Q: What surface does the binder cover? The target is a bacterial polymer-forming cytoskeletal protein: MSRNNDFAGQYSRIENTTSLKGEIVSSGDFRVDGILEGSIKIKGKIVVGKEGLIDGTINCESADIEGKIKGKINVAGSINLRSTAIVEGEVTIGKLIVESGASLNAKCRMKKDELSDDIKILPKINKDHEKTA

The starting nanobody, numbered sequentially rather than by an antibody scheme, is: QVQLVESGGGLVQPGGSLRLSCAASGFTFRYYVMNWYRQVPGQGLEWVTSIRPAGTATYADSVKGRFTVSRDNPKSTVSLQMNSLKPEDTGVYYCMAQGAVLSIIKHWGQGTQVTVSS

The predicted pose of the binder on its target:
């Protein structure tokens, strides 16, 4: 069943019969039920179905994972690892949600936009006080 | 139950060809890097070729240009086309599946004999 409510609008999909070697760039949402070897850069949400395998680099706003991922994963917002998910490699994320049964064997780094923080980042350029997002 | 069953071995003259096949069952084949290894008499186990889930193949220098590995994910099979065979290709050829994710997981077949002699 290709239609479900994981996506708010149009999306693209790799079916489980398809393997792709290369780079995907999209401004929309994307579902992977097949094999991707390479990179995927999505401005929206990535869903990796139970039959999906991604080996490579992922950049997206949010992710919902039932399948398998190996590589570098950068999710600006939240990633949800469902009970069948298996993730290896390096993960940089804003929020991590893990269902019981998921396997996460990765170096994880949390992105936090701490108001407090402010800021130690700075080489502070100016003395503006602003909230980072 | 996990099984890897090799077939297609046999006796062939130098310069001849053979096609090995490995049929997999009991695990989800398309998530595995498939490998061929060989045991040459009097020598250790030698890596021959690997093929990743999406089909990217790599080869040992000794077989490059003569051997071609392929996989059929729907049928859960990996094949090795061996051309221009030499006596030094003689050995027992093993199929090995290694998880593309969770690469500590390895499954081995029982092997098939390839003999290259007149």

A: It covers strands and adjoining loops where the target's hydrophobic Ile35, Leu53 and Ile86 lie among charged residues, including Glu37, Glu51, Asp55, Lys68 and Lys70. All three CDR loops take part. Every structure and substitution effect here is inferred from computational predictions, not measured.

Q: The starting design is the current lead. Is Tyr31→Gly with Pro53→Phe likely to harm binding?

A: Yes, it is predicted to. In the lead, Tyr31 in CDR1 and Pro53 in CDR2 both touch target Leu53. The variant has no reliable pose; glycine may leave a gap, or phenylalanine may crowd the surface.

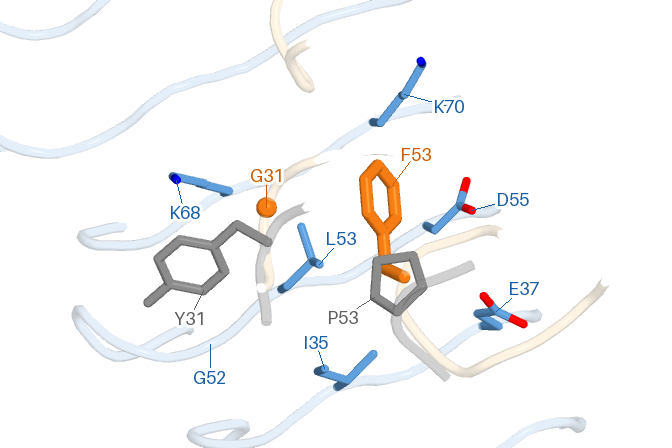
Tyr31→Gly and Pro53→Phe near target Ile35 and Leu53, with old side chains gray, new ones orange and target residues blue. Here and below, any dashes link polar atoms that lie close in one sampled model; some don't hold up in repeat predictions, and the text doesn't count them.

Q: The Tyr31→Trp, Val101→Asn design and the lead should bind about equally. True or false?

A: False; it is predicted to bind worse. Trp31 loses tyrosine's contact with target Leu53 and hydrogen bond to target Glu51. In CDR3, Asn101 trades packing against target Lys68, Lys70 and Ile86 for a backbone hydrogen bond to Glu88.

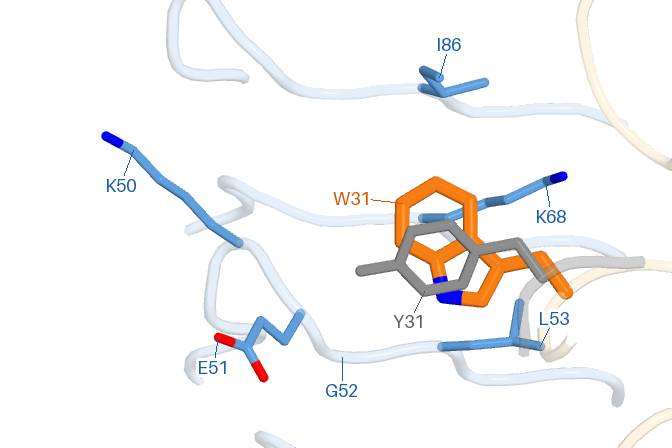
Tyr31→Trp beside target Glu51, Leu53 and Lys68.

Q: Characterise the outcome of Arg30→Tyr with Pro53→Asn.

A: Greatly impaired predicted binding, with no dependable pose. Tyrosine cannot reproduce Arg30's salt bridge to target Glu51, and polar asparagine probably suits target Ile35 and Leu53 less than proline does.

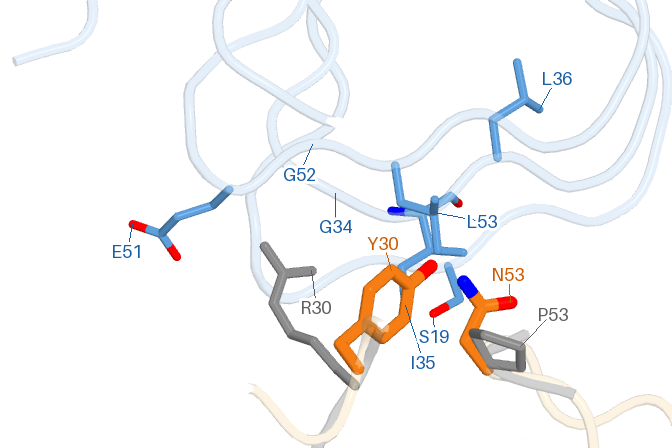
Arg30→Tyr and Pro53→Asn overlaid on the lead's pose, near target Ile35 and Glu51.

Q: Is Tyr31→Asp with Ala100→Gln likely to be harmful?

A: Yes, a large loss is predicted. Aspartate would replace a packed ring with negative charge near target Glu51. Without a trustworthy pose, the fate of Ala100's backbone hydrogen bond to target Lys70 is unknown.

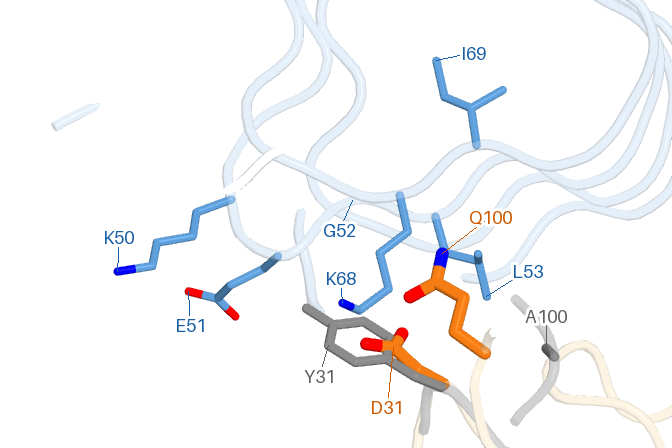
Tyr31→Asp and Ala100→Gln overlaid on the lead's pose, near target Glu51 and Lys68.

Q: True or false: Arg30→Glu with Leu102→Glu leaves binding about the same.

A: False; predicted binding is far worse, and placement is uncertain. Glu30 would reverse the charge facing target Glu51, while Glu102 would put an acid where leucine rests against target Ile86, near Glu88.

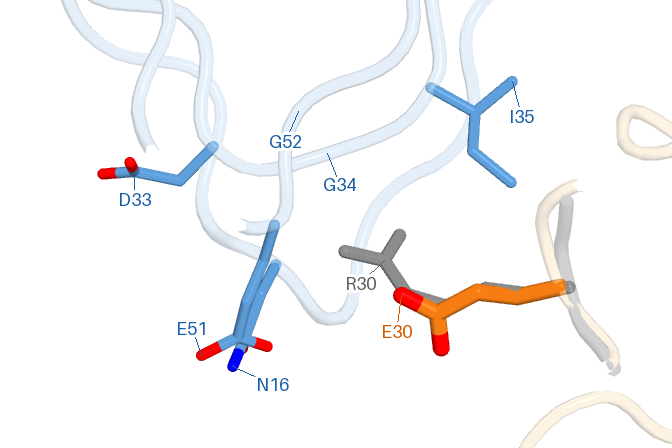
Arg30→Glu overlaid on the lead's pose, near target Ile35 and Glu51.

Q: What is the outcome of Tyr31→Ile with Ala54→His?

A: Severely impaired binding is predicted, with no convincing pose. Isoleucine lacks the ring that lies against target Leu53 and Lys68, and histidine may be too large for alanine's place beside target Lys21 and Glu37.

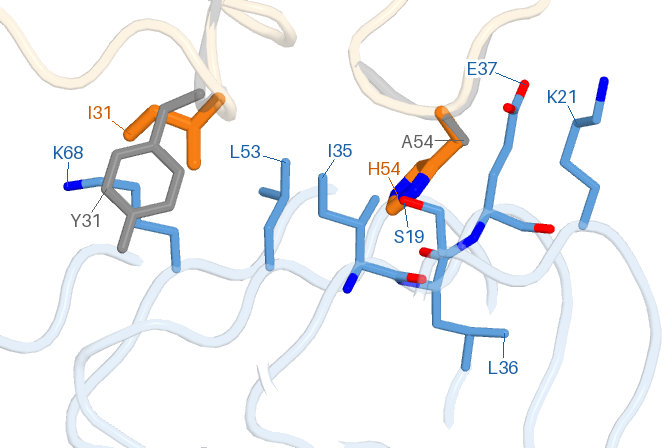
Tyr31→Ile and Ala54→His overlaid on the lead's pose, near target Lys21 and Leu53.

Q: Is Ala54→Asn with Leu102→Thr likely to hurt?

A: Yes, predicted binding falls sharply. The pose is unresolved, but asparagine may crowd target Lys21 and Glu37, and threonine offers target Ile86 less hydrophobic surface.

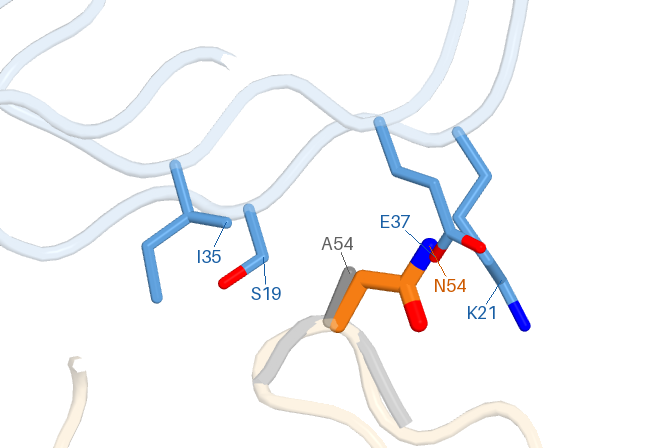
Ala54→Asn overlaid on the lead's pose, near target Lys21 and Glu37.

Q: The Pro53→Glu, Val101→Leu design matches the lead. True or false?

A: False; it is predicted to bind far worse and cannot be placed reliably. Glutamate would bring charge against target Ile35 and Leu53, while leucine might fit poorly in valine's place beside target Ile86.

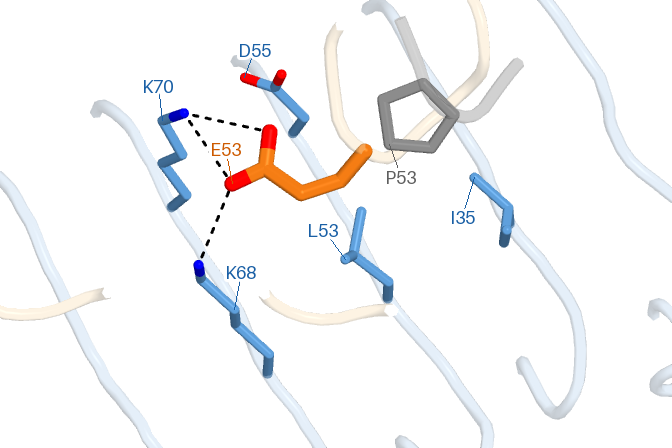
Pro53→Glu near target Ile35, Leu53 and Asp55.

Q: Characterise the outcome of Arg30→Lys with Tyr31→Phe.

A: Improved predicted binding, making this the current lead. Lys30 keeps the salt bridge to target Glu51 and hydrogen-bonds to its backbone, as tyrosine formerly did. Phe31 packs broadly, including against target Leu53, Lys68 and Ile86, although binder Leu102 loses its contacts. Neither substitution can be credited alone.

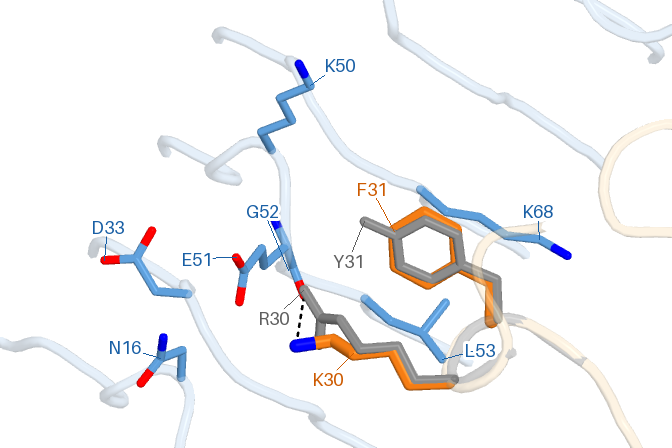
Arg30→Lys and Tyr31→Phe near target Glu51 and Leu53, with the old binder overlaid on the new pose.

Q: Is Lys30→Arg with Phe31→Asp likely to harm this lead?

A: Yes, a severe loss is predicted, with no reliable pose. The starting design accommodates Arg30, so the likelier cause is replacing the ring with an acid beside target Glu51 and Leu53.

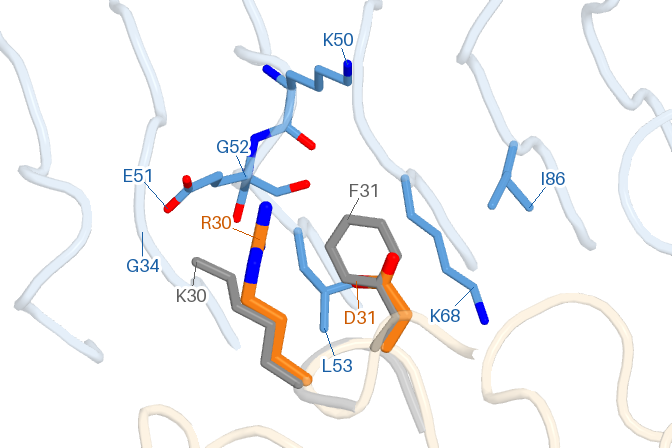
Lys30→Arg and Phe31→Asp overlaid on the lead's pose, near target Glu51 and Leu53.

Q: True or false: Gly99→Asp with Ala100→Leu makes little difference.

A: False; this design is predicted to bind better and becomes the current lead. Where glycine only grazes target Lys68, Asp99 forms a salt bridge. Leu100 packs against target Leu53, Asp55 and Lys70, and its backbone hydrogen bond shifts from Lys68 to Lys70. These gains apparently outweigh losses such as binder Arg52's salt bridge to target Glu37.

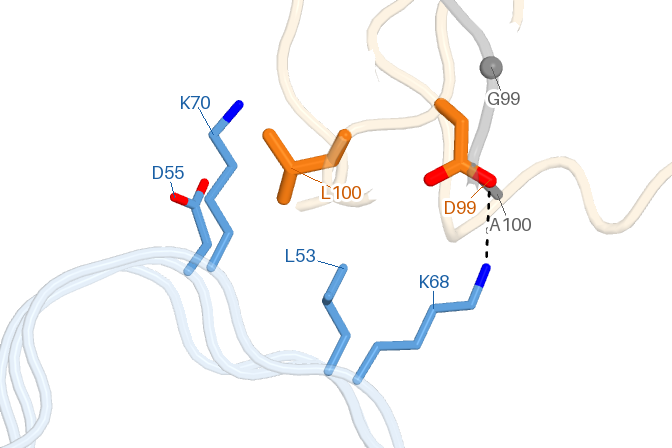
Gly99→Asp and Ala100→Leu near target Leu53 and Lys68, with the old binder overlaid on the new pose.

Q: How does Gly55→Asn with Leu100→Tyr fare?

A: Predicted binding is greatly impaired. Asn55 scarcely reaches the target. Tyr100 gains a hydrogen bond to target Asp55 but loses contact with Leu53, suggesting that hydrophobic packing matters more here, though either substitution could be responsible.

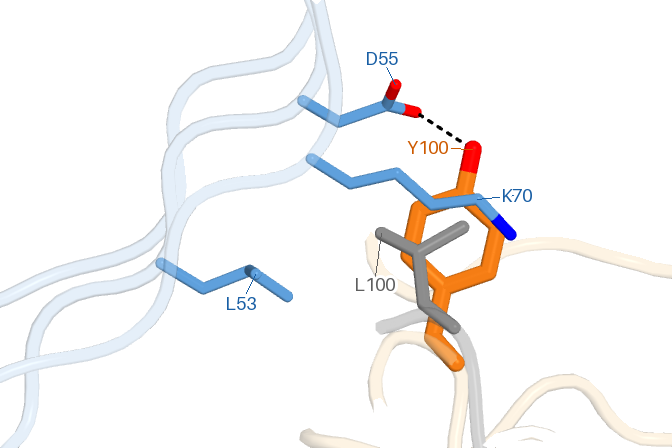
Leu100→Tyr beside target Leu53, Asp55 and Lys70.

Q: Is Lys30→Arg with Pro53→Leu likely to be harmful?

A: Yes, weaker binding is predicted. Leu53 in the binder keeps proline's partners, but Arg30 lacks lysine's packing against target Ile35 and Glu51. Binder Asp99 also loses its salt bridge to target Lys68, which may contribute.

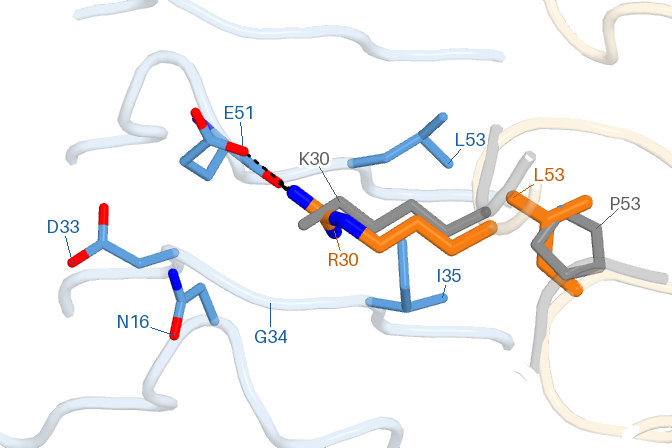
Lys30→Arg and Pro53→Leu near target Ile35, Glu51 and Leu53.

Q: The Phe31→Asp, Leu100→Gly design binds about as well as the lead. True or false?

A: False; it is predicted to bind far worse, with no settled pose. Both substitutions remove hydrophobic side chains from around target Leu53, probably leaving it poorly covered.

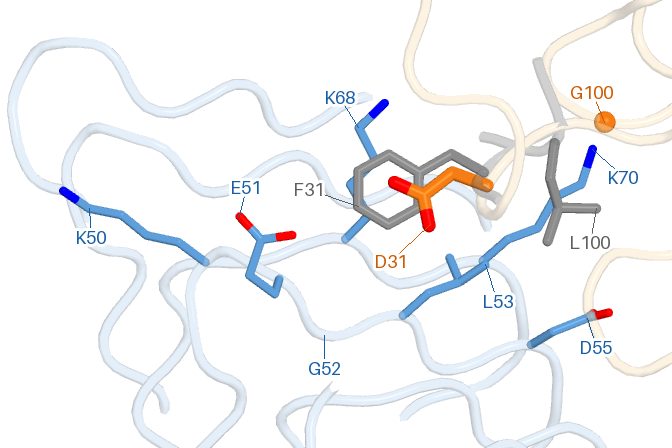
Phe31→Asp and Leu100→Gly overlaid on the lead's pose, near target Leu53 and Lys70.

Q: Characterise the outcome of Thr56→Arg with Leu102→Gly.

A: Essentially unchanged predicted binding, so the lead stays. Arg56 replaces a hydrogen bond to target Glu37 with a salt bridge. Gly102 gives up packing against target Ile86 but makes a backbone hydrogen bond to Glu88. Gains and losses may cancel.

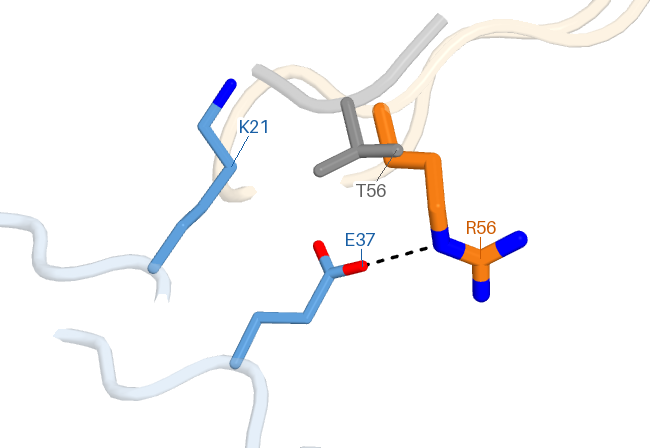
Thr56→Arg beside target Lys21 and Glu37.

Q: Is Thr56→Arg with Leu100→Lys likely to hurt?

A: Yes, predicted binding drops steeply, and the pose is uncertain. Since the previous design tolerates Arg56, suspicion falls on Lys100, which would put positive charge beside target Leu53 and Lys70.

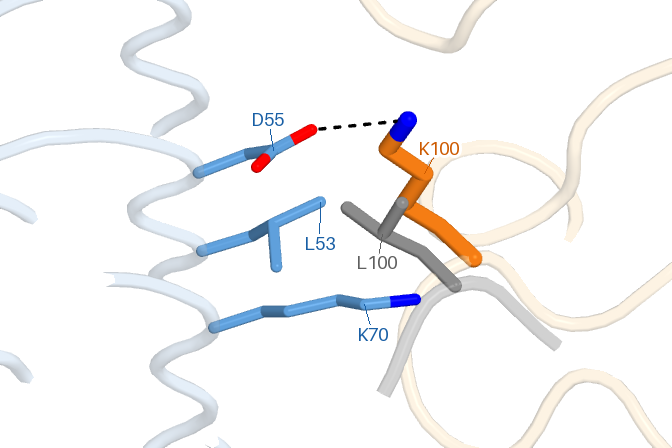
Leu100→Lys near target Leu53, Asp55 and Lys70.

Q: True or false: Arg52→Asp with Leu100→Ile preserves binding.

A: False; predicted binding is far worse, with no dependable placement. The lead's Arg52 forms a salt bridge with target Asp55, which aspartate would likely repel. Isoleucine's different branching may also disturb packing against target Leu53.

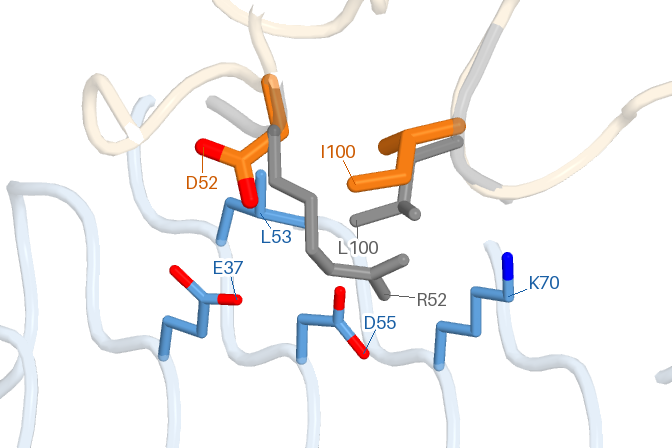
Arg52→Asp and Leu100→Ile near target Glu37, Leu53 and Asp55.

Q: What is the outcome of Ala54→Ile with Thr56→Val?

A: Greatly impaired predicted binding. Ile54 reaches additional target residues, Ser19 and Leu20, but Val56 loses the hydrogen bond to target Glu37. Binder Arg52 switches from target Asp55 to Glu37, approaching the like-charged Lys21. Broader contact apparently fails to offset this polar rearrangement.

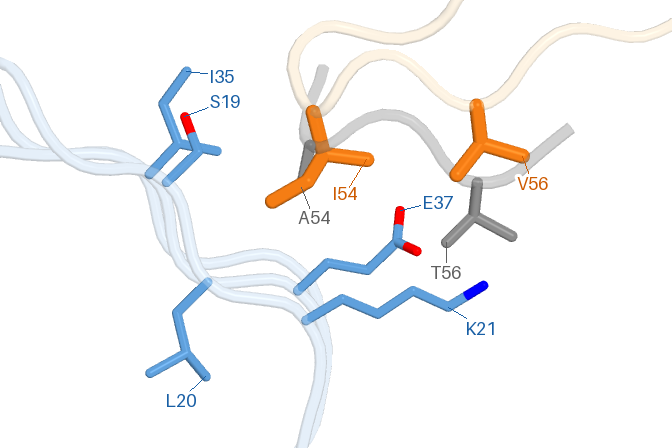
Ala54→Ile and Thr56→Val near target Ser19, Lys21 and Glu37.

Q: Which design is best overall?

A: The one carrying Arg30→Lys, Tyr31→Phe, Gly99→Asp and Ala100→Leu. It is predicted to bind far better than the start, with moderate confidence in its interface. Its sequence is: QVQLVESGGGLVQPGGSLRLSCAASGFTFKFYVMNWYRQVPGQGLEWVTSIRPAGTATYADSVKGRFTVSRDNPKSTVSLQMNSLKPEDTGVYYCMAQDLVLSIIKHWGQGTQVTVSS

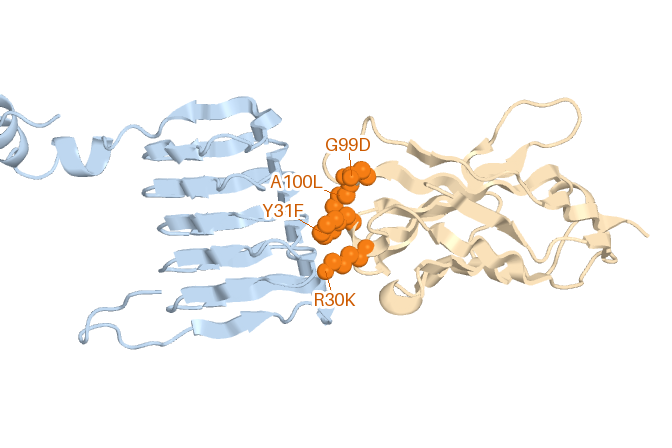
The final complex, with the target pale blue, the binder pale orange and side chains that differ from the start as orange spheres.

Q: What does this target want from a binder?

A: The predictions favor hydrophobic cover over target Leu53, supplied by binder Phe31, Pro53 and Leu100, with Val101 against target Ile86. Around that patch they favor complementary partners: binder Lys30 for target Glu51, binder Arg52 for target Asp55, binder Asp99 for target Lys68, and a hydrogen-bond donor at binder position 56 for target Glu37. Binder position 54 seems best kept small, while Leu102 appears dispensable, at least alongside Arg56.

They disfavor acids at binder positions 30, 31, 52 and 53, and every tested replacement of Pro53 or Leu100, even hydrophobic ones. Because the substitutions come in pairs, these preferences for individual positions remain inferences.